The target is a protein-tyrosine-phosphatase from Myxococcota.

Target sequence: MNDRSRLEPSQPVGVLFVCYANMCRSPLAEGVFRHLAAERGMLDRLHIDSAGTDAVEGCEPHPRSQEIAAAHGITLTGTGRQLVRDDLSSFDHVVVMDRRNHDKIARLAAPSAFGELEGFRARLRMLRAIADPKASGRGLDVPDPIGCGPEQYAAVYELIAAGCSALLDEIQ

Starting minibinder: QDRREQYRRMGEALLRHFEGMDMDPAERSELSRLFRRVLRALEDNAGEDDIAEAFDALVRFYEAIVRRRSERRRRRRRR

Predicted complex (target, then binder):
Amino acid sequence: MNDRSRLEPSQPVGVLFVCYANMCRSPLAEGVFRHLAAERGMLDRLHIDSAGTDAVEGCEPHPRSQEIAAAHGITLTGTGRQLVRDDLSSFDHVVVMDRRNHDKIARLAAPSAFGELEGFRARLRMLRAIADPKASGRGLDVPDPIGCGPEQYAAVYELIAAGCSALLDEIQ
Amino acid sequence: QDRREQYRRMGEALLRHFEGMDMDPAERSELSRLFRRVLRALEDNAGEDDIAEAFDALVRFYEAIVRRRSERRRRRRRR
């Protein structure tokens, strides 16, 4: 029998989570996705990162995102970084938090009906659409929790976890 | 983890990012006011909610500035 686990590491699936500043939502999504992937034994088949469309370089994840992640046993690490064009060829899935994030990336290359970006490796995905293919309008957005209290961060966490779980189901 | 130290580092990162931006005098005045509010909350040993509120106001200002700049760039390219 071929050792398919030995052949799999040469083809990790790249997943990049993107929001506006890479401070509140996408660092949380990265941490949640990594945590759920580890629980499923999928972590060694994935390349996971996050970025912002208009990031504040070097900013840590927002303390409230760290707090809600920690309540679920998840430690957020890393610092904010700007999305660059090379990311669209270094990752298989570029997963955005809202329609504004989507539109910013779509200006670099118009996505096909399936999210394929002409001239790039990545598919452009909306996180909430992965969890609910019938989502539309505001149902496509993970709301930006900046300026809000812990209850809003908890609600955002639930939306992110649902999307991350659905994406892992798809990649599995 | 010291949440006050985290907010200070993040506020400083924002300030460095603002220093690279071309802002008009009204925008610079508002930046100064918002950053002083963060510093005062940290110096006065305010509760985490008050520090977070001050910091989040600074982030919202950053977002507004970036949006205005993006809109102006799109208008110039259409000419």
């Amino acid at each position: 029998m071929n050792d398919r686990s030995r052949l799999e590491p040469s083809q990790p699936v790249g997943v990049l989570f993107v929001c506006y500043a890479n401070m509140c939502r996408s660092p949380l999504a990265e941490g949640v996705f990594r945590h759920l992937a580890a629980e499923r034994g999928m972590l060694d088949r994935l390349h996971i990162d996050s970025a912002g469309t208009d990031a504040v370089e070097g900013c840590e994840p927002h303390p409230r995102s760290q707090e809600i992640a920690a309540a679920h046993g998840i430690t957020l690490t890393g610092t904010g970084r700007q999305l660059v064009r090379d990311d669209l060829s270094s990752f298989d899935h570029v997963v955005v938090m809202d329609r504004r994030n989507h539109d910013k990336i779509a200006r670099l290359a118009a996505p096909s009906a399936f999210g394929e970006l002409e001239g790039f490796r990545a598919r452009l995905r909306m996180l909430r659409a992965i969890a609910d293919p019938k989502a539309s309008g505001r149902g496509l957005d993970v709301p930006d929790p900046i300026g809000c209290g812990p209850e809003q961060y908890a609600a955002v966490y639930e939306l992110i976890a649902a999307g991350c779980s659905a994406l892992l189901d798809e990649i599995q | 983890q010291d949440r006050r130290e985290q907010y200070r580092r993040m506020g400083e990162a924002l300030l460095r990012h603002f220093e690279g931006m071309d802002m008009d005098p009204a925008e610079r005045s508002e930046l100064s006011r918002l950053f002083r509010r963060v510093l005062r909350a940290l110096e006065d040993n305010a509760g985490e909610d008050d520090i977070a509120e001050a910091f989040d106001a600074l982030v919202r200002f950053y977002e507004a500035i970036v949006r205005r700049r993006s809109e102006r760039r799109r208008r110039r390219r259409r000419r």

All structures and binding outcomes here were computed, not measured.

The first variant, R60K+E63D, altered the binder's helix 3, where R60 grazed target I146 and G147, and E63 lay against target Y20 near the like-charged D144. Predicted binding hardly moved. K60 rested on I146 and D63 formed a salt bridge with target R100, apparently for little net gain. The starting design remained the parent sequence.

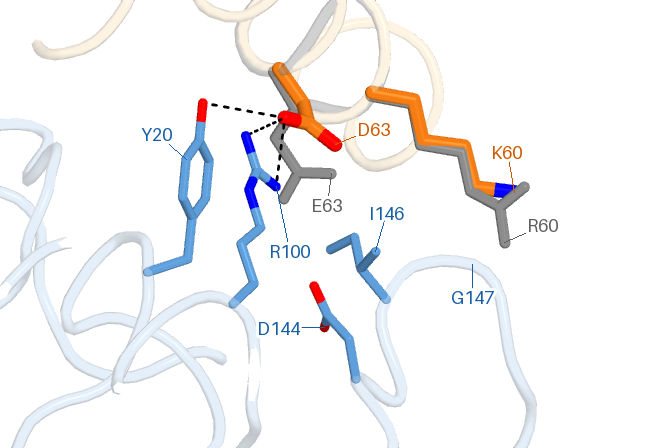
R60K+E63D is shown with old side chains gray, new ones orange, and target Y20, R100, D144, I146 and G147 blue. These views use one predicted model apiece and draw its polar contacts as dashes; the text goes by what most predictions agree on, which may be fewer bonds.

F55L+R60Q changed R60 again, along with a helix 3 ring that contacted target M23 and H62. The modelled association was weaker than the parent's. Q60 touched target I146, but L55 found no stable contact, suggesting that leucine could not fill the ring's space.

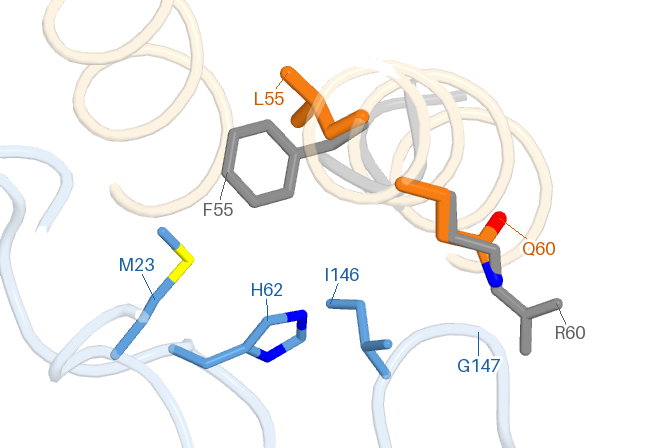
F55L+R60Q is shown with target M23, H62, I146 and G147.

D49L+E63A removed two helix 3 acids, one paired with target R64 and the other beside target Y20. This likely made a looser binder. A63 kept its packing and backbone hydrogen bond with Y20, whereas L49 only brushed R64, so the lost salt bridge was the more plausible cause.

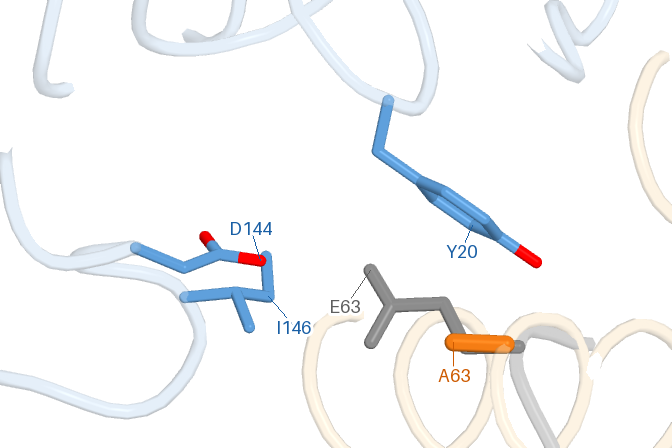
E63A is shown with target Y20, D144 and I146.

V59A+E63D shortened E63 and a helix 3 valine that sat against target M23 and I146. The variant was predicted to lose affinity. D63 again reached target R100, but A59 lost M23. Since E63D had been tolerated alongside R60K, reduced hydrophobic packing was the likelier explanation.

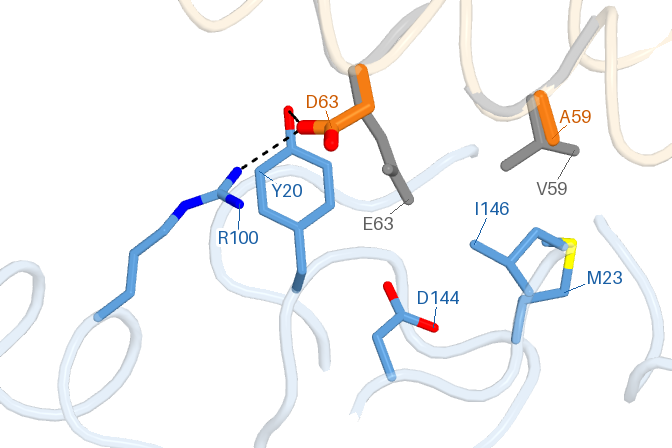
V59A+E63D is shown with target Y20, M23, R100 and I146.

Q6R+R74Y replaced a helix 1 glutamine hydrogen-bonded to target Q66 and a helix 3 arginine near target R107. The pair impaired predicted binding. R6 kept the hydrogen bond and paired with target E60, while Y74 rested on R107. Binder V66 lost target Y20, but otherwise the contacts offered little explanation.

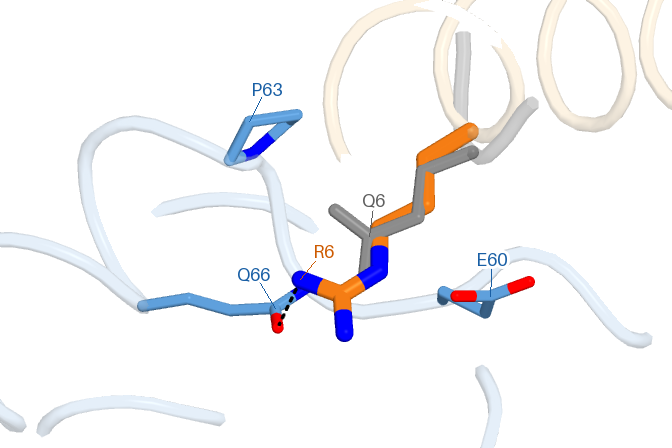
Q6R is shown with target E60, P63 and Q66.

Q6I+D56E changed Q6 and a helix 3 aspartate that touched target I146 and hydrogen-bonded to target H62 and the G147 backbone. The computed association was far weaker than the parent's. Both positions lost their hydrogen bonds, leaving I6 against target P63 and E56 against G147. Glutamate's extra carbon may have misplaced the carboxylate, though either substitution could have contributed.

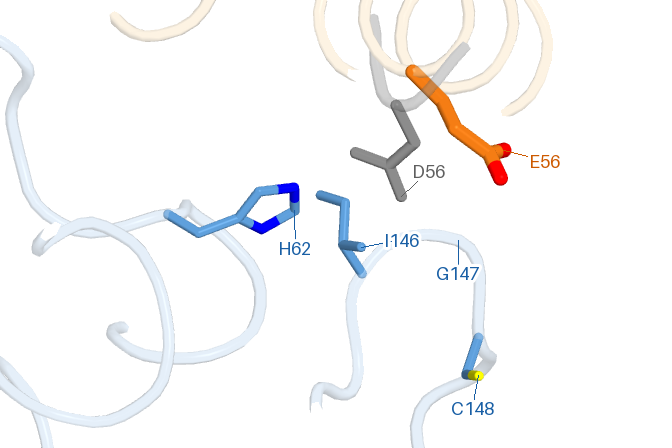
D56E is shown with target H62, I146 and G147.

In M10A+Y62W, the original helix 1 methionine spanned target M23, C59, E60 and P63. The helix 3 tyrosine contacted target Y20 and V56 and hydrogen-bonded to the D54 and A55 backbone. The result was likely a much looser binder. W62 packed broadly without those hydrogen bonds, and A10 merely grazed C59, probably leaving a gap.

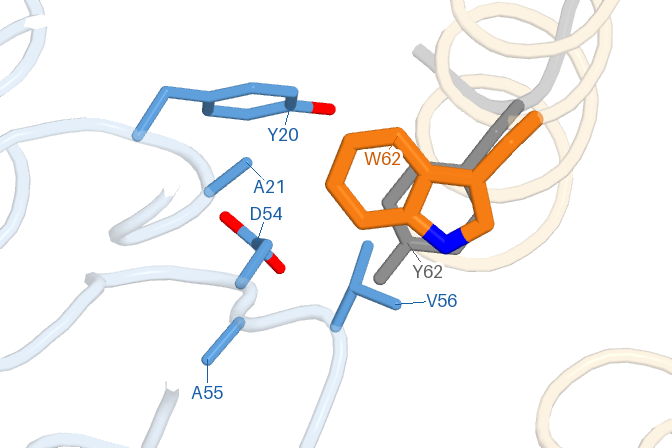
Y62W is shown with target Y20, A21, D54, A55 and V56.

Y62F+V66M removed that tyrosine's hydroxyl and replaced a helix 3 valine lying on target Y20 and D54. The variant was expected to keep roughly the parent's affinity. F62 retained only target V56, M66 skimmed Y20, and binder Q6 gained a hydrogen bond to target E60. The hydroxyl thus seemed dispensable, casting suspicion on M10A in the previous variant.

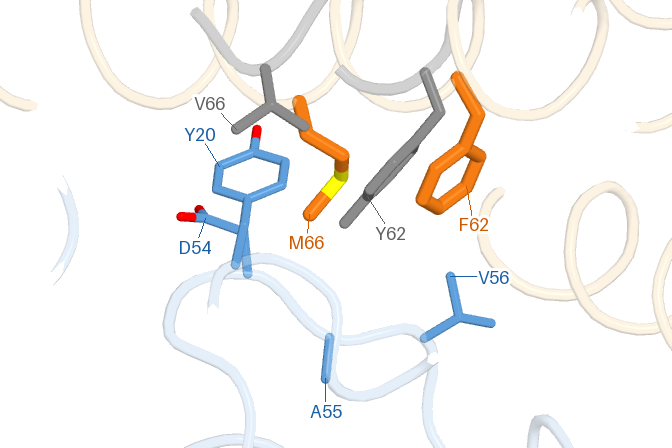
Y62F+V66M is shown with target Y20, D54, A55 and V56.

R67D+R79Q reversed a helix 3 charge close to target R100 and changed the binder's last residue, which had no stable contact. Predicted binding improved, and this became the parent sequence. D67 formed a salt bridge with R100 and a hydrogen bond with target Y20. As Q79 stayed unengaged, turning repulsion into attraction probably explained the gain.

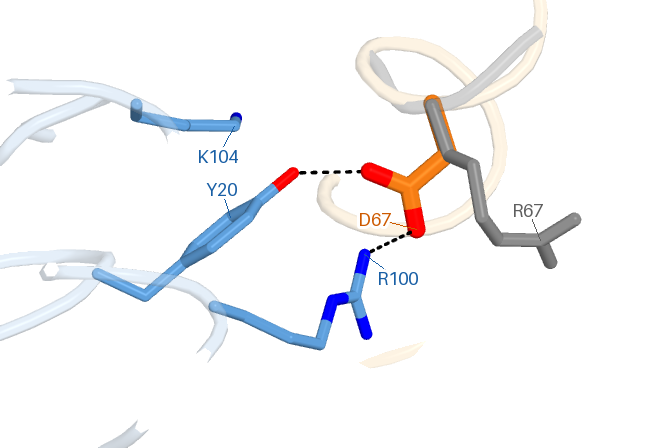
R67D is shown with target Y20, R100 and K104.

D56Y+R60L replaced the aspartate bonded to target H62 and G147, and an arginine now hydrogen-bonded to the target's I146 backbone. The modelled association was weaker than in the new parent. Y56 lay on I146 and G147 without hydrogen bonds, and L60 disengaged. Bulk appeared a poor replacement for polar contacts here.

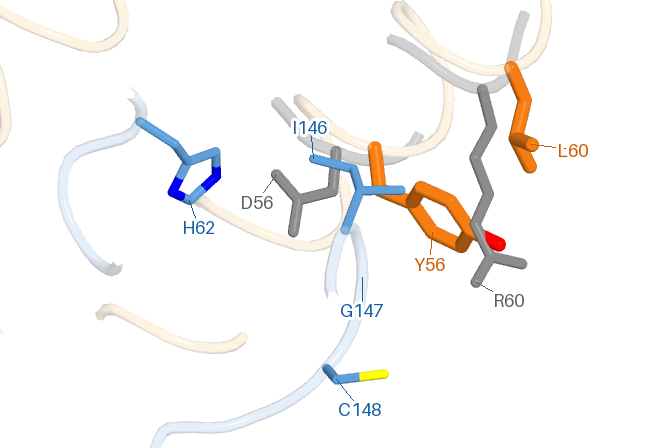
D56Y+R60L is shown with target H62, I146 and G147.

A52P+F55H altered a helix 3 alanine that grazed target R64 and the ring on target M23 and H62. It likely made a far looser binder. Both new residues made only marginal contacts, and binder D49 lost its salt bridge to R64. Proline may have strained the helix, while polar histidine probably suited M23 poorly.

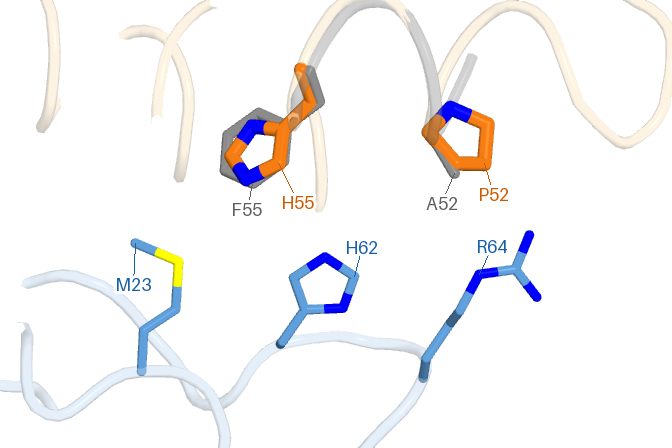
A52P+F55H is shown with target M23, H62 and R64.

A13I+E63D enlarged a helix 1 alanine on target C59 and shortened the acid beside target Y20. The variant was predicted to retain about the same affinity. I13 added target G58, while D63 stayed near target D144. Hydrogen bonds lost at binder Q6 and Y62 may have offset the added packing.

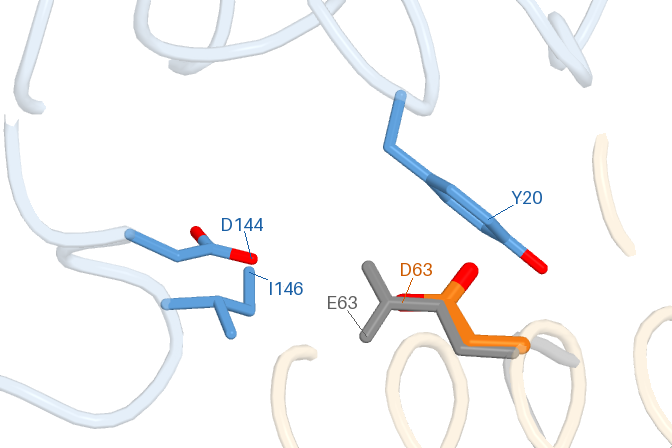
E63D is shown with target Y20, D144 and I146.

R9E+L14N changed helix 1, where R9 paired with target E60 and L14 touched target V56. It severely impaired computed binding. The binder shifted, with E9 disengaged and N14 hydrogen-bonded to the target's E57 backbone. Charge repulsion and lost hydrophobic contact could both have displaced it.

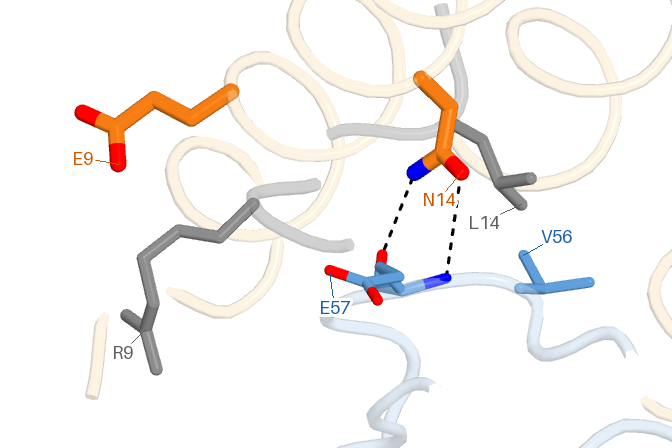
R9E+L14N is shown with target V56 and E57, the old binder overlaid on the new pose.

Q6E+Y7V replaced helix 1 neighbors that contacted target Q66 and P63, respectively. The predicted association was far weaker than the parent's. The binder could not be placed reliably, so its new contacts were unknown. An extra acid near target E60 and the missing aromatic ring were possible causes.

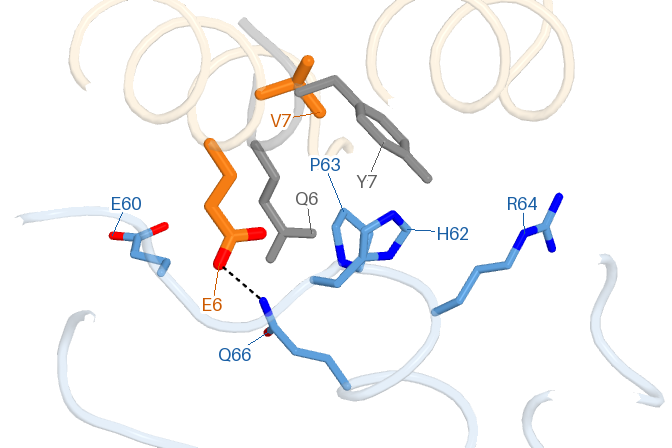
Q6E+Y7V is shown with target E60, H62, P63 and Q66.

M10W+A52V enlarged the methionine spanning target M23 and the C59 loop, and the alanine beside target R64. This likely loosened binding greatly. V52 contacted R64, and W10 spread along the loop and hydrogen-bonded to the target's E60 backbone. However, W10 lost M23 and binder Q6 lost its bond to target Q66, suggesting that the rigid ring fitted less well than flexible methionine.

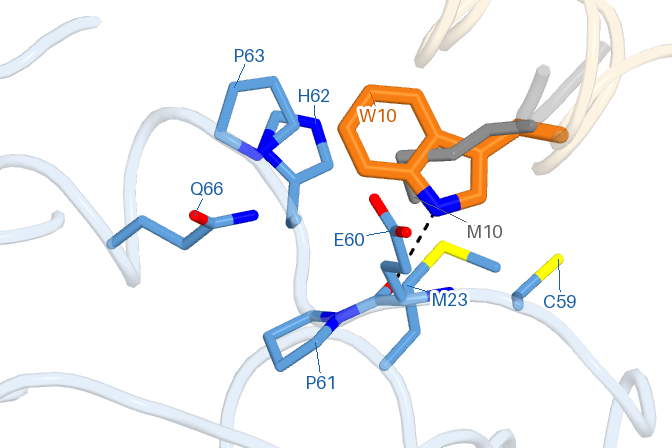
M10W is shown with target M23, C59, E60, P63 and Q66.

L14V+E63A trimmed the leucine on target V56 and removed the acid near target D144. The variant was predicted to gain affinity and became the parent sequence. V14 kept V56, while A63 kept its contacts with target Y20 and plausibly relieved repulsion. Neither substitution was tested alone, and E63A had earlier fared worse alongside D49L, where the lost salt bridge may have masked a benefit.

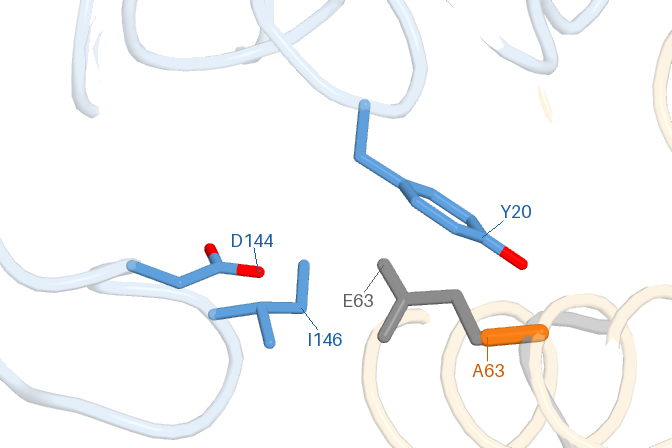
E63A is shown with target Y20, D144 and I146.

A52E+V66M replaced the alanine grazing target R64 and the valine on target D54. Modelled binding was essentially unchanged, and the parent was kept. E52 formed a salt bridge with R64 and touched target H62. Poorer packing by M66, and binder R3 approaching the like-charged R64, may have cancelled any gain.

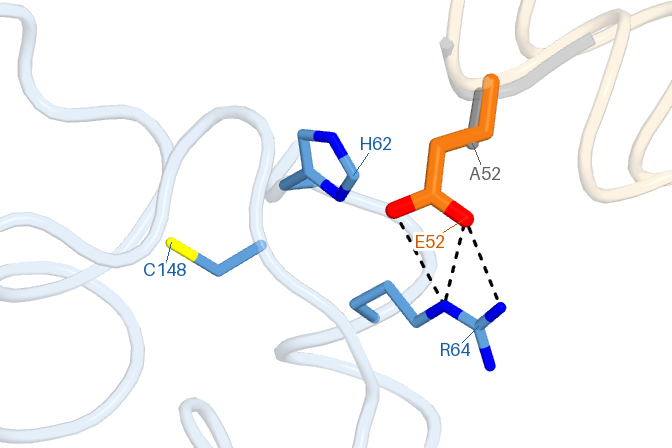
A52E is shown with target H62, R64 and C148.

The best design carried L14V+E63A+R67D+R79Q, with a confidently modelled interface and better predicted binding than the start.

Final sequence: QDRREQYRRMGEAVLRHFEGMDMDPAERSELSRLFRRVLRALEDNAGEDDIAEAFDALVRFYAAIVDRRSERRRRRRRQ

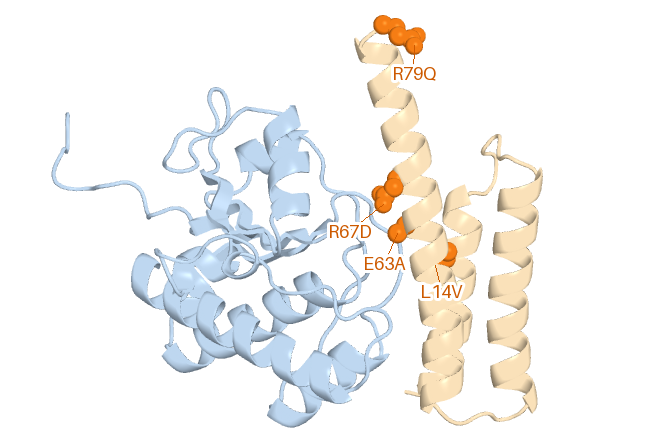
The final complex is shown with the target pale blue, the binder pale orange and substituted side chains as orange spheres.

The predictions favored a binder that set hydrophobic side chains of suitable size against target M23: flexible M10, aromatic F55 and branched V59. Nearby, binder Y7 covered target P63, while a nonpolar residue at 14 and tyrosine or phenylalanine at 62 covered target V56.

Around these, they favored complementary charges, with binder R9 facing target E60, D49 facing R64, and D67 facing R100. The preferred design also kept Q6 bonded to target Q66, a short acid at 56 bonded to target H62 and G147, and a small neutral residue at 63 beside target Y20.

Because substitutions came in pairs, these assignments remained inferences. The predictions argued against shrinking the residues around M23, placing tryptophan at 10 or proline in helix 3, and giving up established salt bridges or the hydrogen bonds of D56. Extra contacts alone did not ensure better predicted binding.